# Fitting a nanobody to the helices and loops of YgiN

How does a binder cover a surface that mixes charged and oily side chains? Burying hydrocarbon is favorable, but a polar group stripped of water generally needs a new partner. This site on the quinol monooxygenase YgiN from Novosphingobium poses that problem, with aspartates and glutamines lying near leucines and prolines.

Target sequence: MQITAIVRLEVKPESMDAISATMREAIDVASAKPDCAMIDVTLAANDDPVMYLYEKWSSQDALDAHVASDFMQDLLGKLPGWLTAPPQVTIARTLQNEPVEG

Starting nanobody: QVQLQESGGGTVQPGGSLKLSCSAAPEITSSIYSMGWFRQAPGQEREFVAGISWRRGKTYYADSVKGRFTISRDNAMNAVYLQMNSVKAEDTAVYYCAAVLNKYGVLWPEEIDYWGQGTQVTVSS

Predicted structure:
């Protein structure tokens, strides 16, 4: 079952360049995995130091494995120094169109 | 039940050294993703001091302690240590061991699964 991870990060303004560089690496790492259907890392449209991630994974197990990886665990370890609030993470499933007629 | 137990606190002169230890109960050690140290001075919130990722042993430090404190671990004993060197009066606080058992969690107070009971460090001349 495909799932979506939606992440909101409140970033210390002085850390925006550092977290952005790491997030560009995160895009490369996640995109290289067949189980990652997409990853999009965005900034708030205004000048607020807020970052939004939108990721689609082929399954919860695939996302769990990615998060448990050395790269992601190292990234999570850096976040307390970069953020002004804990990460906000939402896991959602793709709304499915079920066949209603043969 | 106590899942994390700190030791090693005490009084130390400015410029001195002190080593803190924290042991994790065996029943949680296979579930740890990271551990770290926080501290709380009177009238302040708990603040991050140092952290270590469990599997790779990668270390992270608050700017105020970088270059003076070293976090390490001994996986065979399920313990983490905080070597505090060149201590300053501003390091006076209760130091808390913390563990994150969720692969999605970070070393942030609201995300901590287990806290130790705290050990006092007092820097006085």
């Amino acid at each position: 079952m495909q799932i979506t991870a939606i992440v909101r990060l409140e970033v210390k303004p002085e850390s925006m360049d550092a977290i952005s560089a790491t997030m560009r690496e995160a895009i490369d790492v996640a995109s290289a995995k067949p189980d990652c259907a997409m990853i999009d890392v965005t900034l708030a449209a205004n000048d607020d130091p807020v970052m939004y991630l939108y990721e689609k994974w082929s399954s919860q197990d695939a996302l769990d494995a990615h998060v448990a990886s050395d790269f992601m665990q190292d990234l999570l370890g850096k976040l307390p120094g970069w953020l002004t609030a804990p990460p906000q993470v939402t896991i959602a499933r793709t709304l499915q169109n079920e066949p209603v007629e043969g | 039940q106590v899942q994390l137990q700190e030791s090693g606190g005490g009084t130390v002169q400015p410029g001195g050294s002190l080593k803190l230890s924290c042991s994790a109960a065996p029943e949680i050690t296979s579930s740890i993703y990271s551990m770290g140290w926080f501290r709380q001075a009177p009238g302040q919130e708990r603040e991050f001091v140092a952290g270590i990722s469990w599997r790779r042993g990668k270390t992270y430090y608050a700017d105020s302690v970088k270059g003076r404190f070293t976090i390490s671990r001994d996986n065979a004993m399920n313990a983490v240590y905080l070597q505090m060197n060149s201590v300053k009066a501003e390091d006076t606080a209760v130091y808390y061991c913390a563990a994150v058992l969720n692969k999605y969690g970070v070393l942030w107070p609201e995300e901590i699964d287990y806290w130790g009971q705290g050990t006092q460090v007092t820097v006085s001349s």

All structures and binding effects here are predictions, and none comes from a measurement. Residues are numbered sequentially along each chain, without an antibody numbering scheme. Each candidate carries mutations in the binder and is compared with the baseline, the best design so far.

## CDR2 and CDR3 across the site

Q: Does Y60I/L107R weaken predicted binding?

A: Yes, greatly, and the starting design remains the baseline. There, Y60 in CDR2 hydrogen-bonds to the target's D74 and lies against G77 and K78, while L107 in CDR3 only grazes the target's P80. The candidate cannot be placed reliably. Isoleucine lacks tyrosine's hydroxyl and arginine adds charge near a nonpolar patch, so either could be responsible.

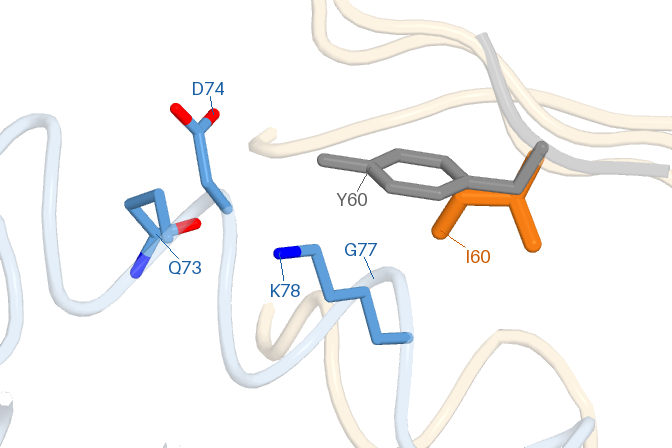
Y60I, overlaid on the earlier pose near Q73, D74, G77 and K78, with the old side chain gray, the new one orange and target residues blue. Throughout, dashed lines are the polar contacts of just the one model drawn; the discussion ignores those that don't recur across predictions.

Q: Identify the impact of S53N/W108M on predicted binding strength.

A: It increases, and both mutations join the baseline. In CDR2, S53 has no steady partner, whereas the longer N53 hydrogen-bonds to the target's Q73. In CDR3, M108 keeps tryptophan's contacts with the target's P80, L83, A85 and P86 but loses T84. The binder's E110 also settles against that P86. This pair alone cannot show which mutation helps.

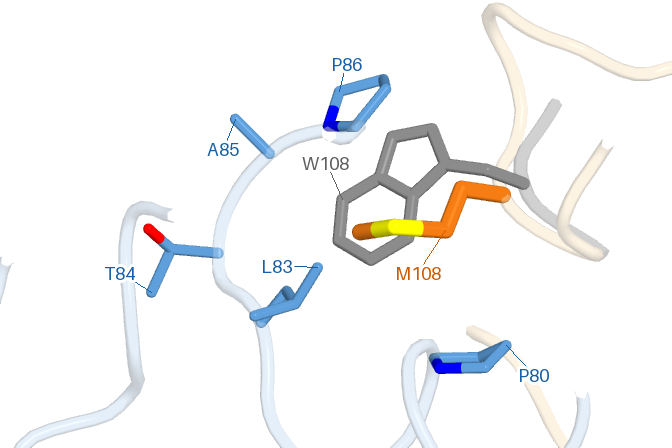
W108M beside the target's P80, L83, T84, A85 and P86.

Q: Tell me if R56F/K58H compromises binding.

A: It doesn't; predicted binding is much stronger, and both mutations are carried forward. The binder gives up R56's salt bridge to the target's D70, but F56 rests on S69, D70 and Q73. Where K58 only brushes the target's D74, H58 packs against it and hydrogen-bonds to D70. The pair plausibly covers more of the helix while still giving D70 a polar partner.

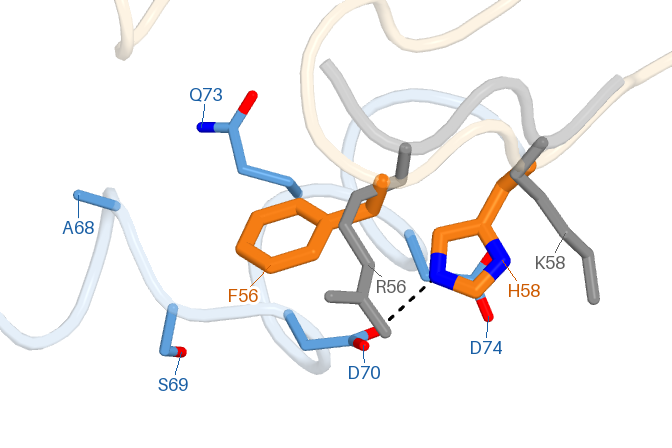
R56F/K58H near the target's S69, D70, Q73 and D74.

Q: Weaker or stronger: the binder with F56L/M108W?

A: Neither; the prediction is about the same, so the baseline stays. L56 touches the target's D70 and D74, leaving S69 and Q73, and W108 regains the target's T84. The binder's H58 moves its hydrogen bond to D74, while its R55 forms a salt bridge with D70. Both substitutions may be tolerated, or their effects may cancel.

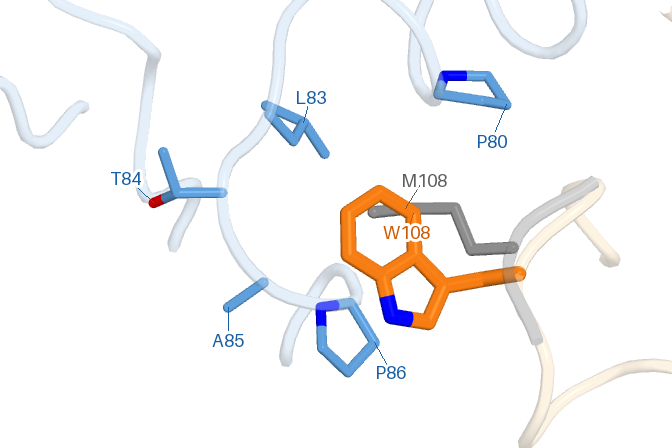
M108W against the target's P80 and the stretch from L83 to P86.

## CDR2 around the target's Q73

Q: Does N53S weaken binding?

A: Yes, the predicted loss is large, and N53 stays. Serine hardly reaches the target's Q73, so asparagine's hydrogen bond disappears, as does one from the backbone of the binder's K103 to the same glutamine. This lone reversal suggests that N53 contributes to the earlier gain from S53N/W108M.

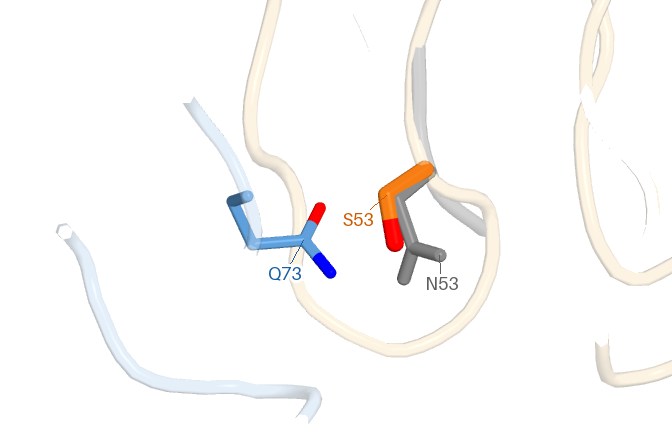
N53S by the target's Q73, with the old binder overlaid on the new pose.

Q: Identify the impact of F56Y on binding strength.

A: Predicted strength falls sharply, so F56 is kept. Tyrosine contacts the target's A68 and Q73, abandoning S69 and D70, and the binder's Y60 loses its hydrogen bonds and packing with the target's D74. The added hydroxyl may shift the fit, and a new salt bridge from the binder's K103 to the target's D64 does not compensate.

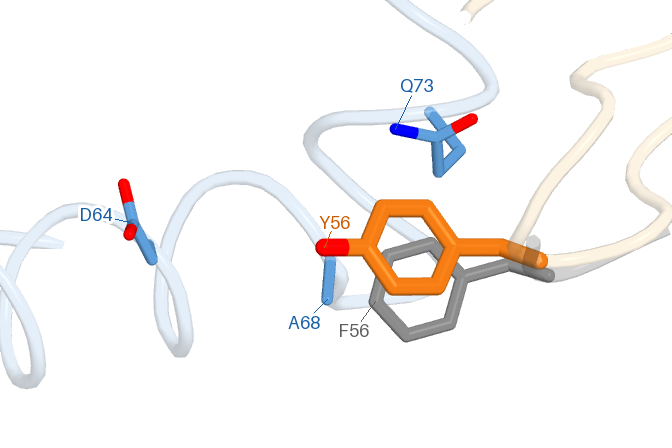
F56Y near the target's D64, A68 and Q73, with the old binder overlaid on the new pose.

## Along CDR3

Q: Tell me if Y104L/L107Y compromises binding.

A: Yes, severely in the prediction, and neither mutation is kept. The binder's Y104 hydrogen-bonds to the target's Q60 and D64 and leans on V67. Leucine cannot make those bonds, while tyrosine at 107 adds bulk where leucine just skims the target's P80. No trustworthy pose emerges, and the two effects cannot be separated.

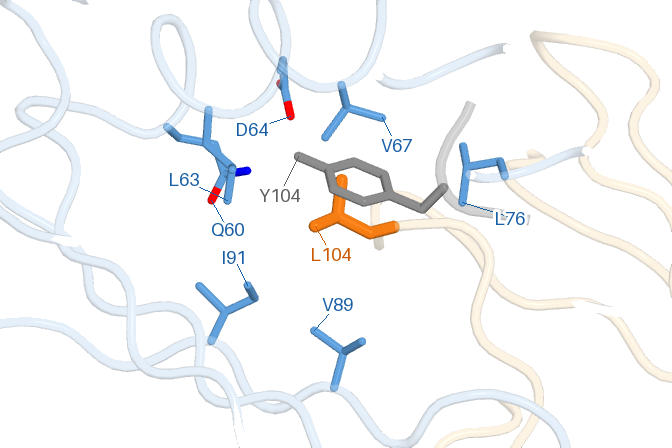
Y104L among the target's Q60, L63, D64 and V67.

Q: Weaker or stronger: the binder with E110Y?

A: Much weaker by prediction, leaving the baseline unchanged. The binder's E110 packs against the target's P86, and with tyrosine there the pose becomes uncertain. Aromatic rings often suit proline, so this contact does not explain the result.

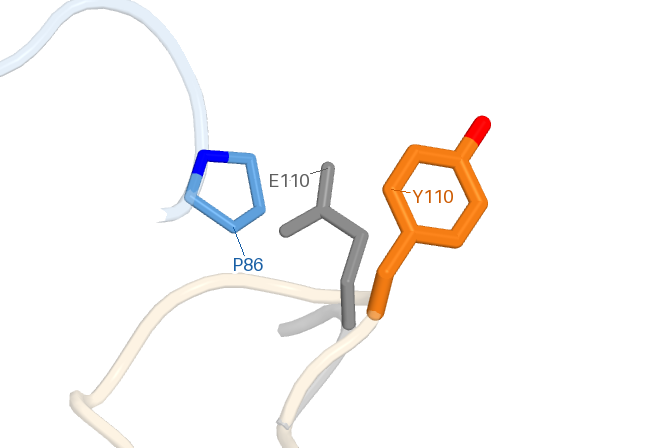
E110Y next to the target's P86.

## CDR1 and CDR2 facing the target's G77

Q: Does S34F weaken binding?

A: No, it strengthens predicted binding and joins the baseline. S34 in CDR1 makes no lasting contact, but F34 reaches the target's L76 and G77. Glycine has no side chain, so it probably leaves room for a flat ring on the helix, with leucine as an oily neighbor. The gain comes even though the binder's K103 slips off the target's V67.

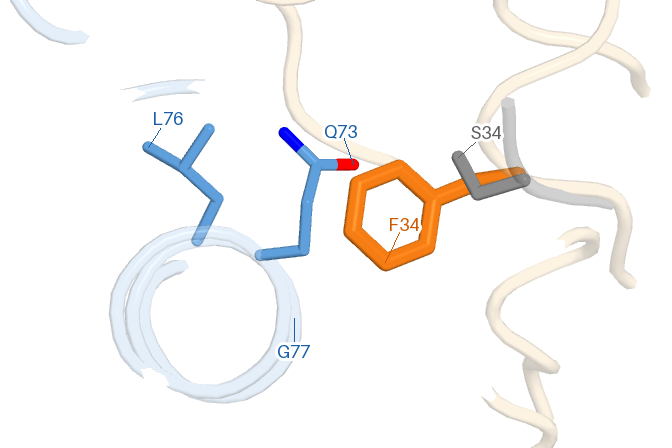
S34F beside the target's Q73, L76 and G77.

Q: Identify the impact of Y60L on binding strength.

A: It drops steeply in the model, and Y60 is retained. Leucine still touches the target's G77 but loses the hydrogen bond to D74 and the packing on D74 and K78. Hydrophobic bulk alone seems a poor substitute for a ring with a polar tip.

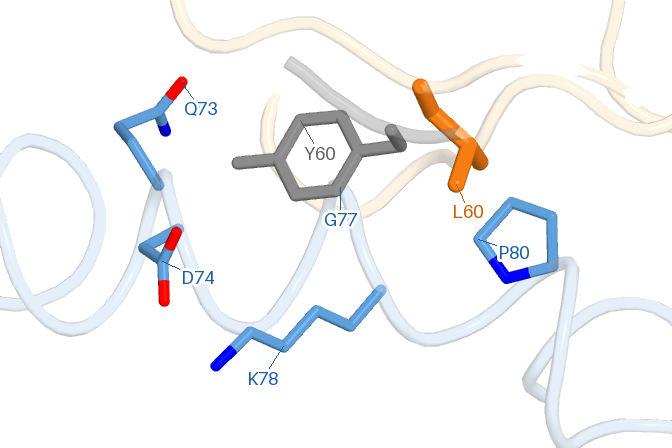
Y60L near the target's D74, G77 and K78.

Q: Tell me if Y60G compromises binding.

A: Yes, predicted binding suffers badly, and the baseline holds. Glycine scarcely meets the target's G77 and leaves D74 and K78 altogether. No other contact changes appreciably, which points to the tyrosine side chain itself.

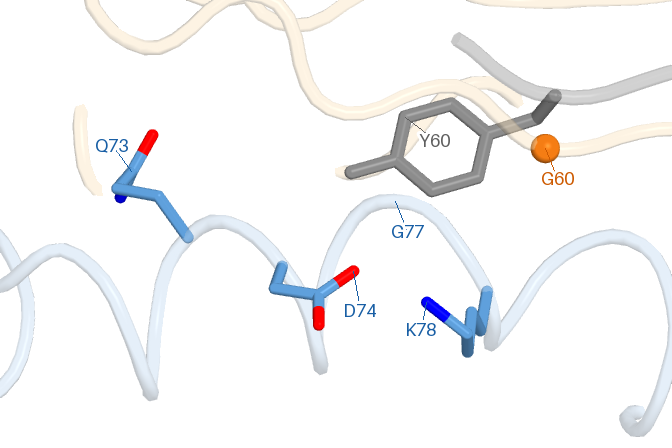
Y60G facing the target's D74, G77 and K78.

Q: Weaker or stronger: the binder with Y33R/Y60L?

A: Far weaker, as modelled, so both mutations are dropped. R33 in CDR1 hydrogen-bonds to the target's Q73, which Y33 only grazes. However, L60 shifts from tyrosine's partners to the target's P80 and G81, and the binder's H58 loses its bond to D70. Y60L is already costly alone, and R33 does not rescue it.

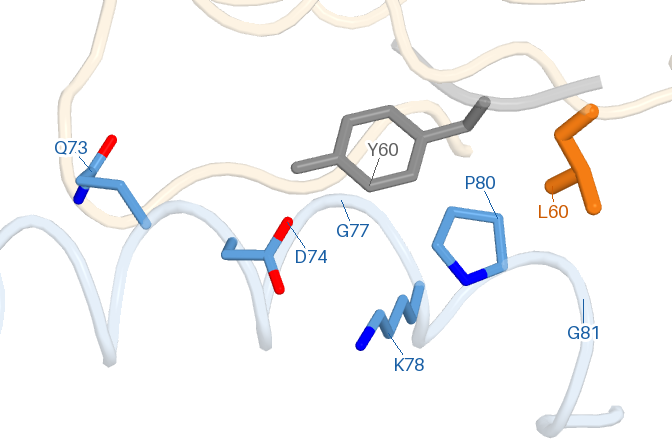
Y60L near the target's D74, G77, K78, P80 and G81.

Q: Does Y33L/F34T weaken binding?

A: Yes, a large loss is predicted, and the baseline stands. L33, like tyrosine, merely brushes the target's Q73. T34 does the same, giving up phenylalanine's packing on L76 and G77, and the binder's K103 loses its backbone bond to Q73. Removing the F34 ring is a likely cause, though L33 may contribute.

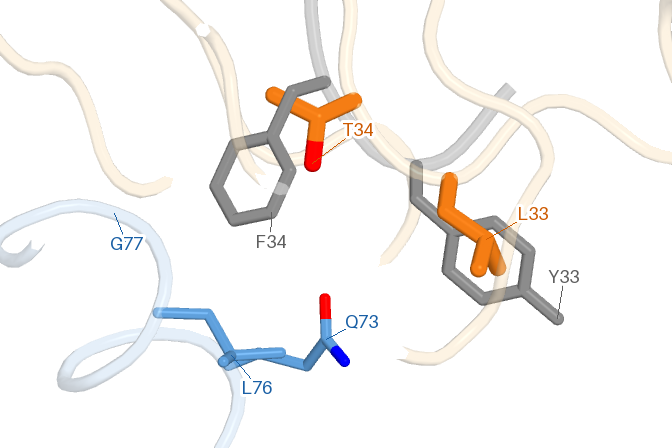
Y33L/F34T around the target's Q73, L76 and G77.

## Helix contacts from CDR2 and CDR3

Q: Identify the impact of Y60N/Y104H on binding strength.

A: Computed strength decreases greatly, and both tyrosines stay. N60 touches the target's G77 and K78 but makes no bond to D74. H104 keeps the target's V67 while losing L63 and the bonds to Q60 and D64. Both replacements can form hydrogen bonds, but they are probably too short to reach these partners.

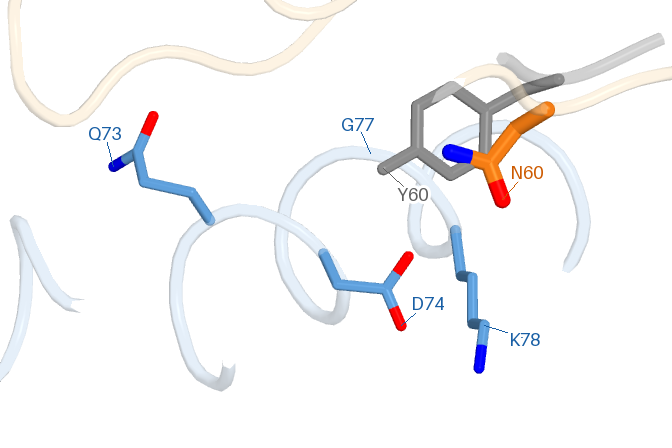
Y60N beside the target's D74, G77 and K78.

Q: Tell me if G105I/L107S compromises binding.

A: Yes, heavily in the prediction, so neither is adopted. The binder's G105 and L107 only skim the target's L76 and P80, respectively, yet the candidate has no dependable pose. Such light contacts explain little. Replacing glycine with a branched residue could distort CDR3, or L107 could support the loop's shape.

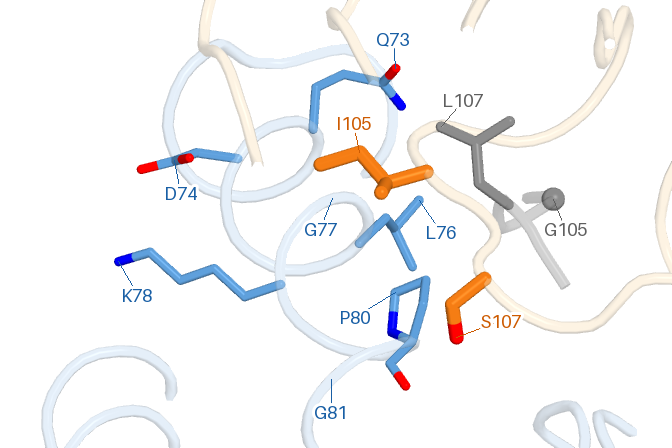
G105I/L107S, overlaid on the earlier pose near the target's L76, G77 and P80.

Q: Weaker or stronger: the binder with Y60V/Y104W?

A: Much weaker is the prediction, and the baseline is unchanged. Of tyrosine's partners, V60 keeps only the target's G77. W104 extends its packing from the target's L63 and V67 to V89 and I91, but loses the bonds to Q60 and D64. The extra nonpolar contact apparently cannot repay what the two positions give up.

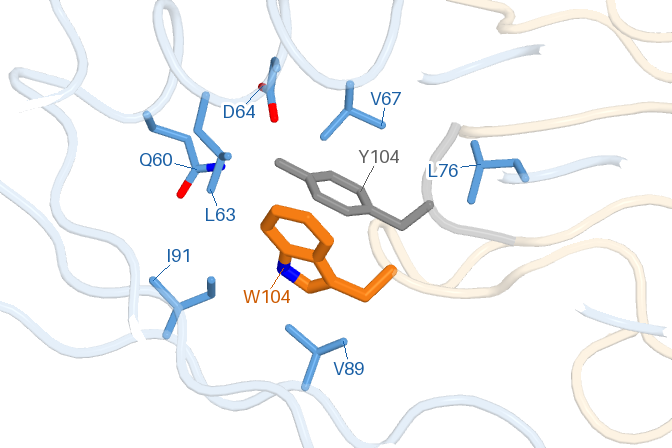
Y104W among the target's Q60, L63, D64, V67, V89 and I91.

## The whole interface

The best design carries S34F/S53N/R56F/K58H/W108M. It has a confidently modelled interface and is predicted to bind much more strongly than the starting nanobody.

Final sequence: QVQLQESGGGTVQPGGSLKLSCSAAPEITSSIYFMGWFRQAPGQEREFVAGINWRFGHTYYADSVKGRFTISRDNAMNAVYLQMNSVKAEDTAVYYCAAVLNKYGVLMPEEIDYWGQGTQVTVSS

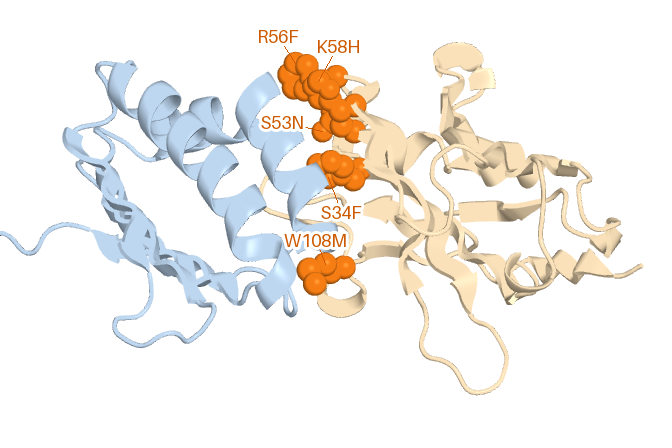
The final complex, with the target pale blue, the binder pale orange and side chains that differ from the start as orange spheres.

Q: What does this target want from a binder?

A: The predictions favor rings laid along its helices, with polar groups that reach its aspartates and glutamines. The binder's Y60 serves the target's D74, G77 and K78, and Y104 bonds to Q60 and D64. Every candidate replacing either fares far worse, although Y104 never changes alone. The binder's F34 covers the target's L76 and G77, N53 pairs with Q73, and F56 and H58 together engage the region around D70.

The target's nonpolar stretch from L76 to P87 suits the binder's hydrophobic V106 and M108, and tryptophan at 108 also appears workable. The predictions argue against shortening the binder's side chains at 53 or 60, placing tyrosine at 56 or 110, and trading the tyrosines' hydrogen bonds for nonpolar packing. They also favor leaving G105 and L107 alone, although the evidence there comes only from paired mutations.